The target was a bacterial acylphosphatase, a small enzyme that hydrolyses acyl phosphates. The site covered by the binder, an antibody Fv, centred on a helix and its neighbouring loops and mixed aromatic side chains with arginines. Every structure and outcome described here was computed, and none was measured.

Target sequence: MEKWHYLIKGKVQGVGFRWYVLNIARRIGISGWVKNLPDGRVEIVAESEPEQLELFTENIKKGHLGQNIYQINIEKAPATGKFKDFNISFS

Starting Fv: VH: EVTLKESGPALVKPTQTLTLTCTFSGFSKLANDEALGWIRQPPGKALEWLANIARDGAKMYNPSLKNRLTISKDTSKNQVVLTMTNMDPVDTATYYCARANTLAIGVWGQGTMVTVSS VL: DIQMTQSPSSLSASVGDRVTITCLASEDILQFLAWYQQKPGKAPKLLIYAADTLESGVPSRFSGSGSGTDYTLTISSLQPEDFATYYCQQLLGFPLTFGGGTKVEIK

Numbering runs sequentially along each chain rather than by an antibody scheme. Binder residues are marked VH or VL, and unmarked residues belong to the target. At the start, VH Asp33 and VH Asp56 formed salt bridges with Arg26 and Arg18 respectively, while the VL loops lay against Trp19, Asn23 and Arg27. Each round was built on, and compared with, the best design so far, called the template.

Round 1 changed VH Ala58 to Glu in CDR-H2, and the variant ranked far higher, becoming the template. Alanine had only grazed Arg18. Glutamate formed a salt bridge with it, packed against Gly14, and hydrogen-bonded to Asn36 and the Gly14 backbone. A carboxylate on a longer arm probably suited this cluster of polar groups, which a methyl could not engage.

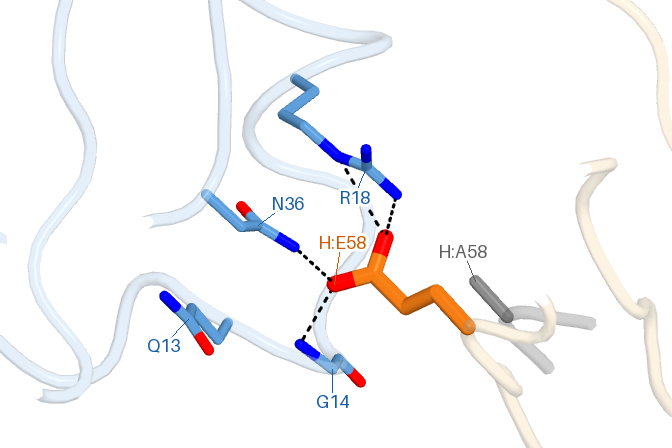
VH Ala58 to Glu, with the old side chain in gray, the new one in orange, and target Gln13, Gly14, Arg18 and Asn36 in blue. In every panel, a dashed line is a polar contact in that particular model; the discussion ignores those that don't recur across predictions.

In round 2, VL Phe32 to Tyr in CDR-L1 outperformed the template in silico and was kept. Phenylalanine had rested on Asn23 and Arg27. Tyrosine gave up the Arg27 contact but stayed on Asn23 and hydrogen-bonded to its backbone, so the added hydroxyl plausibly anchored the ring to the helix.

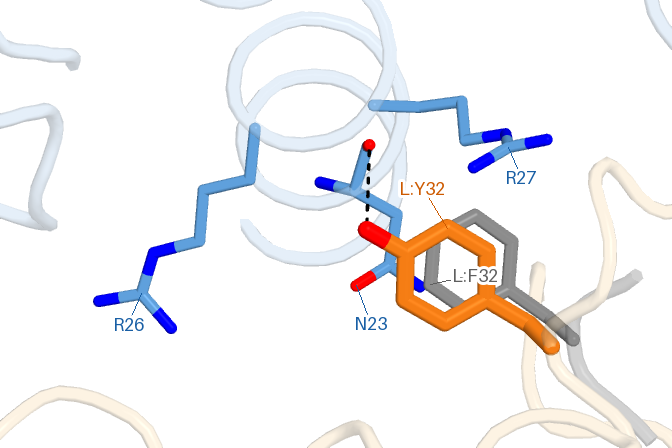
VL Phe32 to Tyr beside Asn23, Arg26 and Arg27.

Round 3, VH Asn32 to Leu in CDR-H1, ranked far lower and was dropped. Asparagine had touched Ile88 and Phe90 and hydrogen-bonded to the Ile88 backbone, whereas leucine kept only the Phe90 contact. A bulkier, nonpolar side chain may have fitted poorly beside that polar backbone.

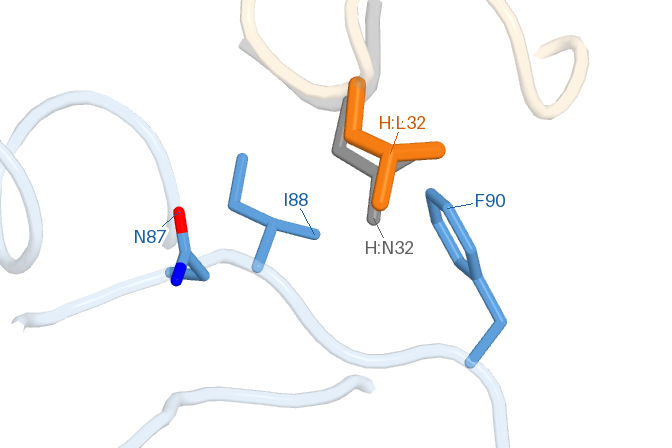
VH Asn32 to Leu beside Asn87, Ile88 and Phe90.

With VL Gly93 to Asp in CDR-L3, round 4 ranked higher and supplied the next template. Glycine had scarcely reached Trp19 and His64, while aspartate packed against Tyr20 and His64 and hydrogen-bonded to the latter. Nearby, VL Leu92 met Tyr20 and VL Leu96 met Trp19. These gains apparently outweighed the losses, which included the backbone hydrogen bond from VL Phe94 to His64.

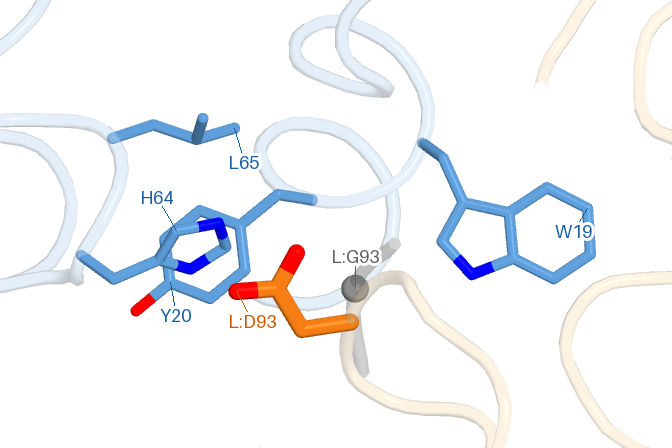
VL Gly93 to Asp among Trp19, Tyr20, His64 and Leu65.

Round 5 paired VH Asn32 to Ser with VH Gly57 to Asp and ranked about level, so the template stood. Serine lost the hydrogen bond to Ile88 but still touched Ile88 and Phe90. VH position 57, in CDR-H2, made no lasting contact in either form. Unless the changes offset each other, that bond mattered little.

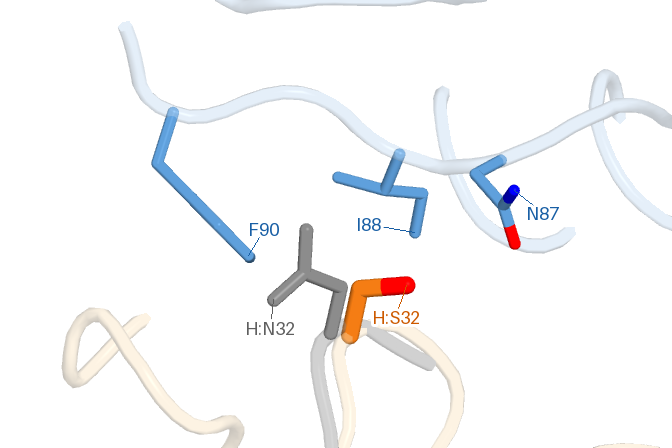
VH Asn32 to Ser near Asn87, Ile88 and Phe90.

Round 6 combined VH Asn32 to Ser with VL Leu91 to Thr, and the pair underperformed badly in silico and was discarded. Serine behaved as before. In CDR-L3, the backbone of VL position 91 kept its hydrogen bond to Asn23 but lost the one to Trp19, and neighbouring residues lost their packing against Trp19 and Tyr20. The branched threonine may have distorted the loop, although it was not tested alone.

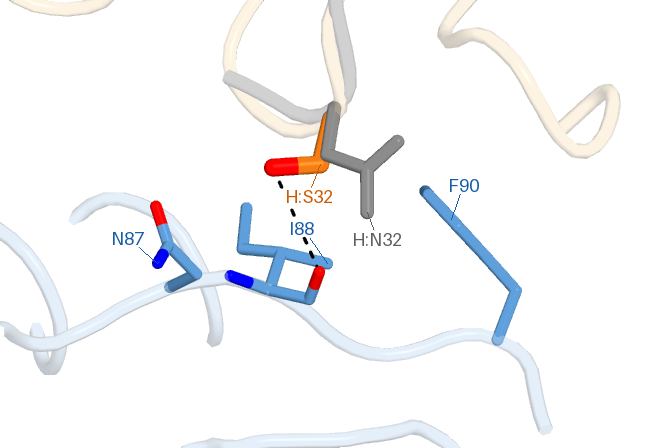
VH Asn32 to Ser, one of the paired changes, with Asn87, Ile88 and Phe90.

In round 7, VH Asp56 to Glu in CDR-H2 ranked far lower and was not kept. Aspartate had paired with Arg18 and lain against Phe90. The variant could not be placed reliably on the target, so its contacts were unknown. Because the charge was unchanged, the extra length was the likely difficulty.

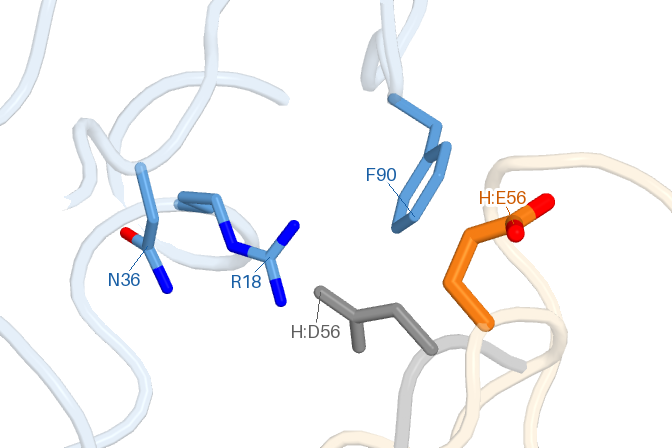
VH Asp56 to Glu with Arg18, Asn36 and Phe90.

Round 8 changed VH Glu58 to Phe and also ranked far below the template, which stayed. No dependable model of the complex emerged. An aromatic ring could replace neither glutamate's salt bridge to Arg18 nor its hydrogen bonds to Gly14 and Asn36, which probably accounted for the fall.

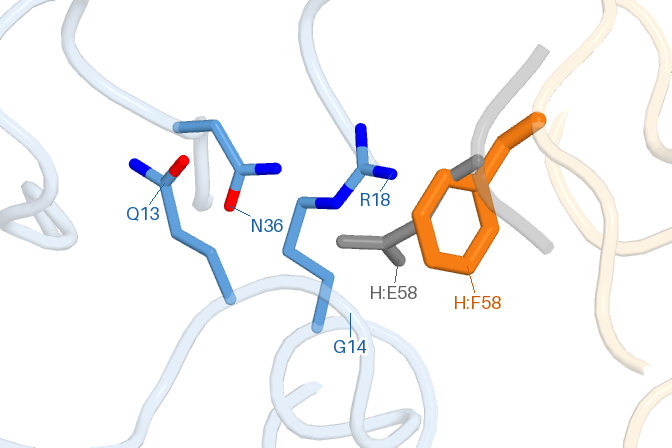
VH Glu58 to Phe with Gln13, Gly14, Arg18 and Asn36.

VH Asn52 to Leu, the CDR-H2 change in round 9, underperformed by a wide margin in silico and was set aside. Leucine packed against Trp19, which asparagine had only brushed, but VH Met60 came away from Gly14 and Val15, and VL Leu92 from Tyr20. The new hydrophobic contact seemed to come at the cost of the surrounding fit.

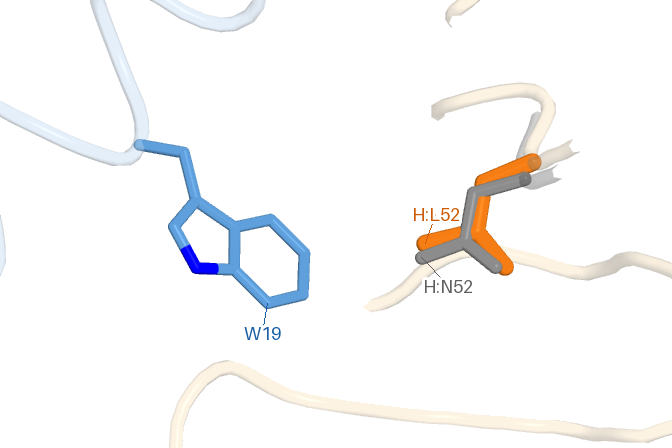
VH Asn52 to Leu next to Trp19.

Round 10 joined VH Arg55 to Val in CDR-H2 with VL Gln31 to Tyr in CDR-L1 and ranked lower, leaving the template in place. Valine touched Phe90 as arginine had. Tyrosine lost glutamine's hydrogen bond to Arg27 and found no stable partner. Although VL Tyr32 picked up a bond to Arg27, VL Leu91 lost its backbone bonds to Trp19 and Asn23. The decline could not be assigned to either change alone.

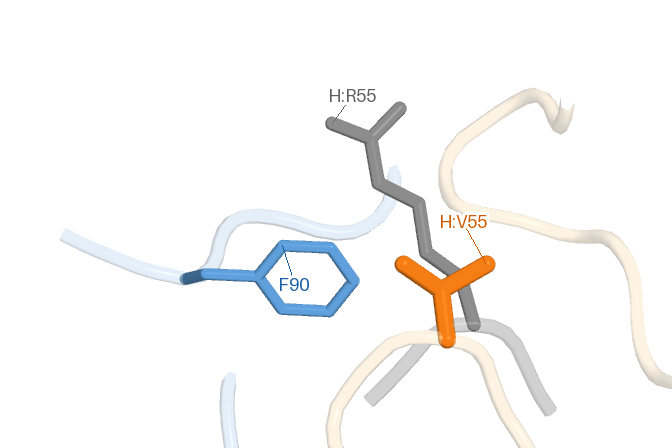
VH Arg55 to Val next to Phe90.

In round 11, VL Asp93 to Tyr ranked far lower and was dropped. Tyrosine still lay against Tyr20 and His64, but without the hydrogen bond to His64. VL Leu92 also lost its Tyr20 contact and its backbone bond to Asn23, and VL Leu96 left Trp19. The large ring probably disturbed the seating of CDR-L3.

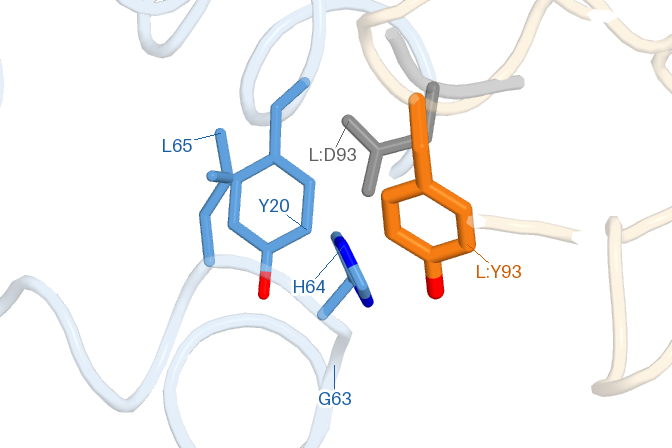
VL Asp93 to Tyr among Tyr20, Gly63, His64 and Leu65.

Round 12, VL Phe94 to Trp in CDR-L3, underperformed heavily in silico and was not carried on. Phenylalanine had fitted against Gly16 and Trp19, while tryptophan kept only Trp19, and the Fv shifted on the target. Some new VH contacts formed, but the salt bridge from VH Asp33 to Arg26 broke. The larger ring appeared too big for the original arrangement.

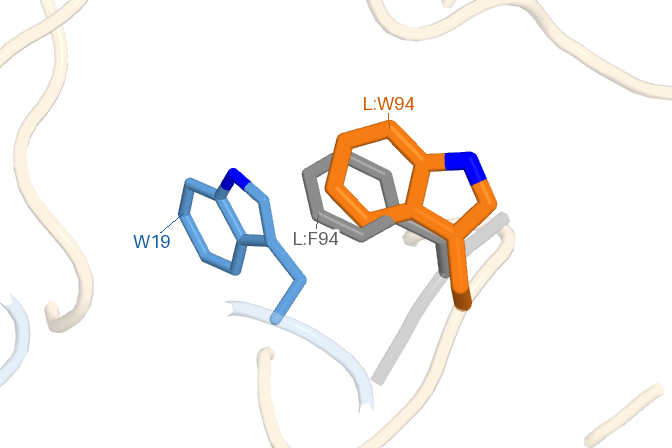
VL Phe94 to Trp beside Trp19, with the old binder laid onto the new pose.

Round 13 made the changes VH Asn32 to Trp and VH Asp56 to Trp, which together ranked far lower and were discarded. The original residues had bonded to the Ile88 backbone and Arg18 respectively, and both had touched Phe90. The variant had no trustworthy placement. Added bulk and lost charge were both plausible causes, and they could not be separated.

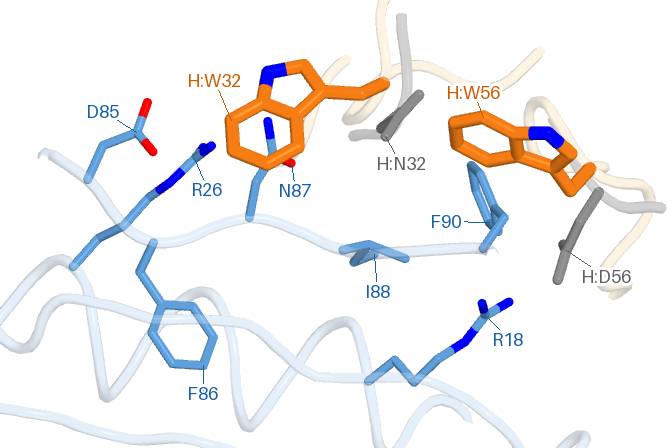
VH Asn32 to Trp and VH Asp56 to Trp, laid onto the earlier design's pose, near Arg18, Arg26, Ile88 and Phe90.

Round 14 combined VL Asp93 to Gly with VL Phe94 to His, ranked higher and became the template. Glycine gave up aspartate's hold on Tyr20 and His64. Histidine packed against Gly16 and Trp19 as phenylalanine had, and the backbone hydrogen bond to His64 returned at this position. VL Ile2 and VL Glu27 also engaged His64. This design differed from the round 2 template only by VL His94, so the successive rankings indirectly favored histidine, perhaps as a smaller, more polar ring. They did not show that glycine was preferable to aspartate.

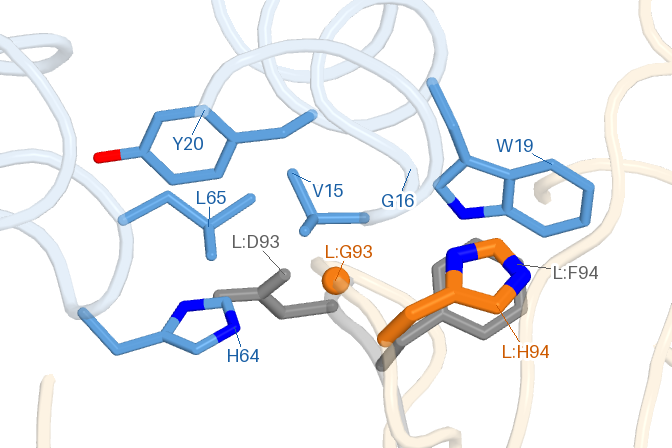
VL Phe94 to His and VL Asp93 to Gly among Gly16, Trp19, Tyr20 and His64.

Round 15 tried VH Asn32 to Ser alone, which ranked about the same and was not adopted. Serine kept the Phe90 contact but lost both the packing and the hydrogen bond with Ile88. That bond therefore looked dispensable, suggesting that leucine's size or nonpolar character had been the problem in round 3, and VL Thr91 in round 6.

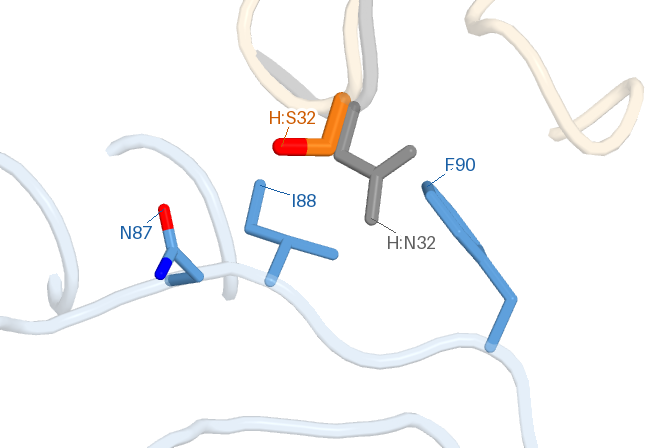
VH Asn32 to Ser alongside Asn87, Ile88 and Phe90.

The best design was the round 14 template, carrying VH Ala58 to Glu, VL Phe32 to Tyr and VL Phe94 to His. It ranked far higher than the start, and its interface was predicted with confidence.

Final Fv: VH: EVTLKESGPALVKPTQTLTLTCTFSGFSKLANDEALGWIRQPPGKALEWLANIARDGEKMYNPSLKNRLTISKDTSKNQVVLTMTNMDPVDTATYYCARANTLAIGVWGQGTMVTVSS VL: DIQMTQSPSSLSASVGDRVTITCLASEDILQYLAWYQQKPGKAPKLLIYAADTLESGVPSRFSGSGSGTDYTLTISSLQPEDFATYYCQQLLGHPLTFGGGTKVEIK

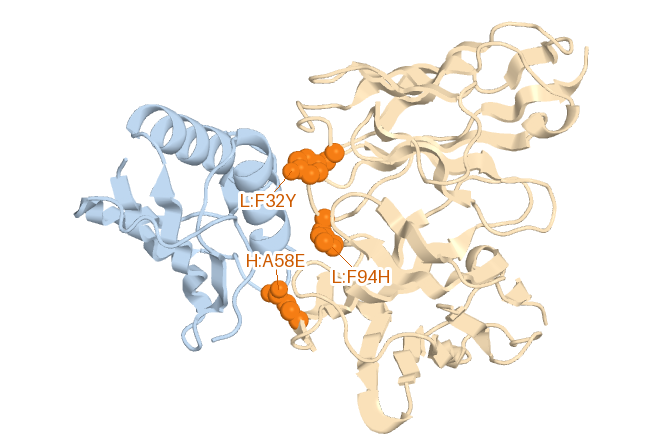
The final complex, with the target in pale blue, the binder in pale orange, and side chains that differ from the start as orange spheres.

Against this target, the predictions favored acidic side chains of the proper reach around Arg18, with glutamate at VH 58 and the shorter aspartate at VH 56, while VH Asp33 paired with Arg26. Along the helix they favored tyrosine at VL 32, histidine at VL 94, and a CDR-L3 backbone able to hydrogen-bond to Trp19 and Asn23, as it did with leucine at VL 91. A small polar residue, asparagine or serine, suited VH 32, and glycine or aspartate was accommodated at VL 93. The predictions argued against leucine at VH 32 or VH 52, a longer acid at VH 56, phenylalanine at VH 58, tyrosine at VL 93 and tryptophan at VL 94. Overall, they rewarded well-placed polar groups over added bulk.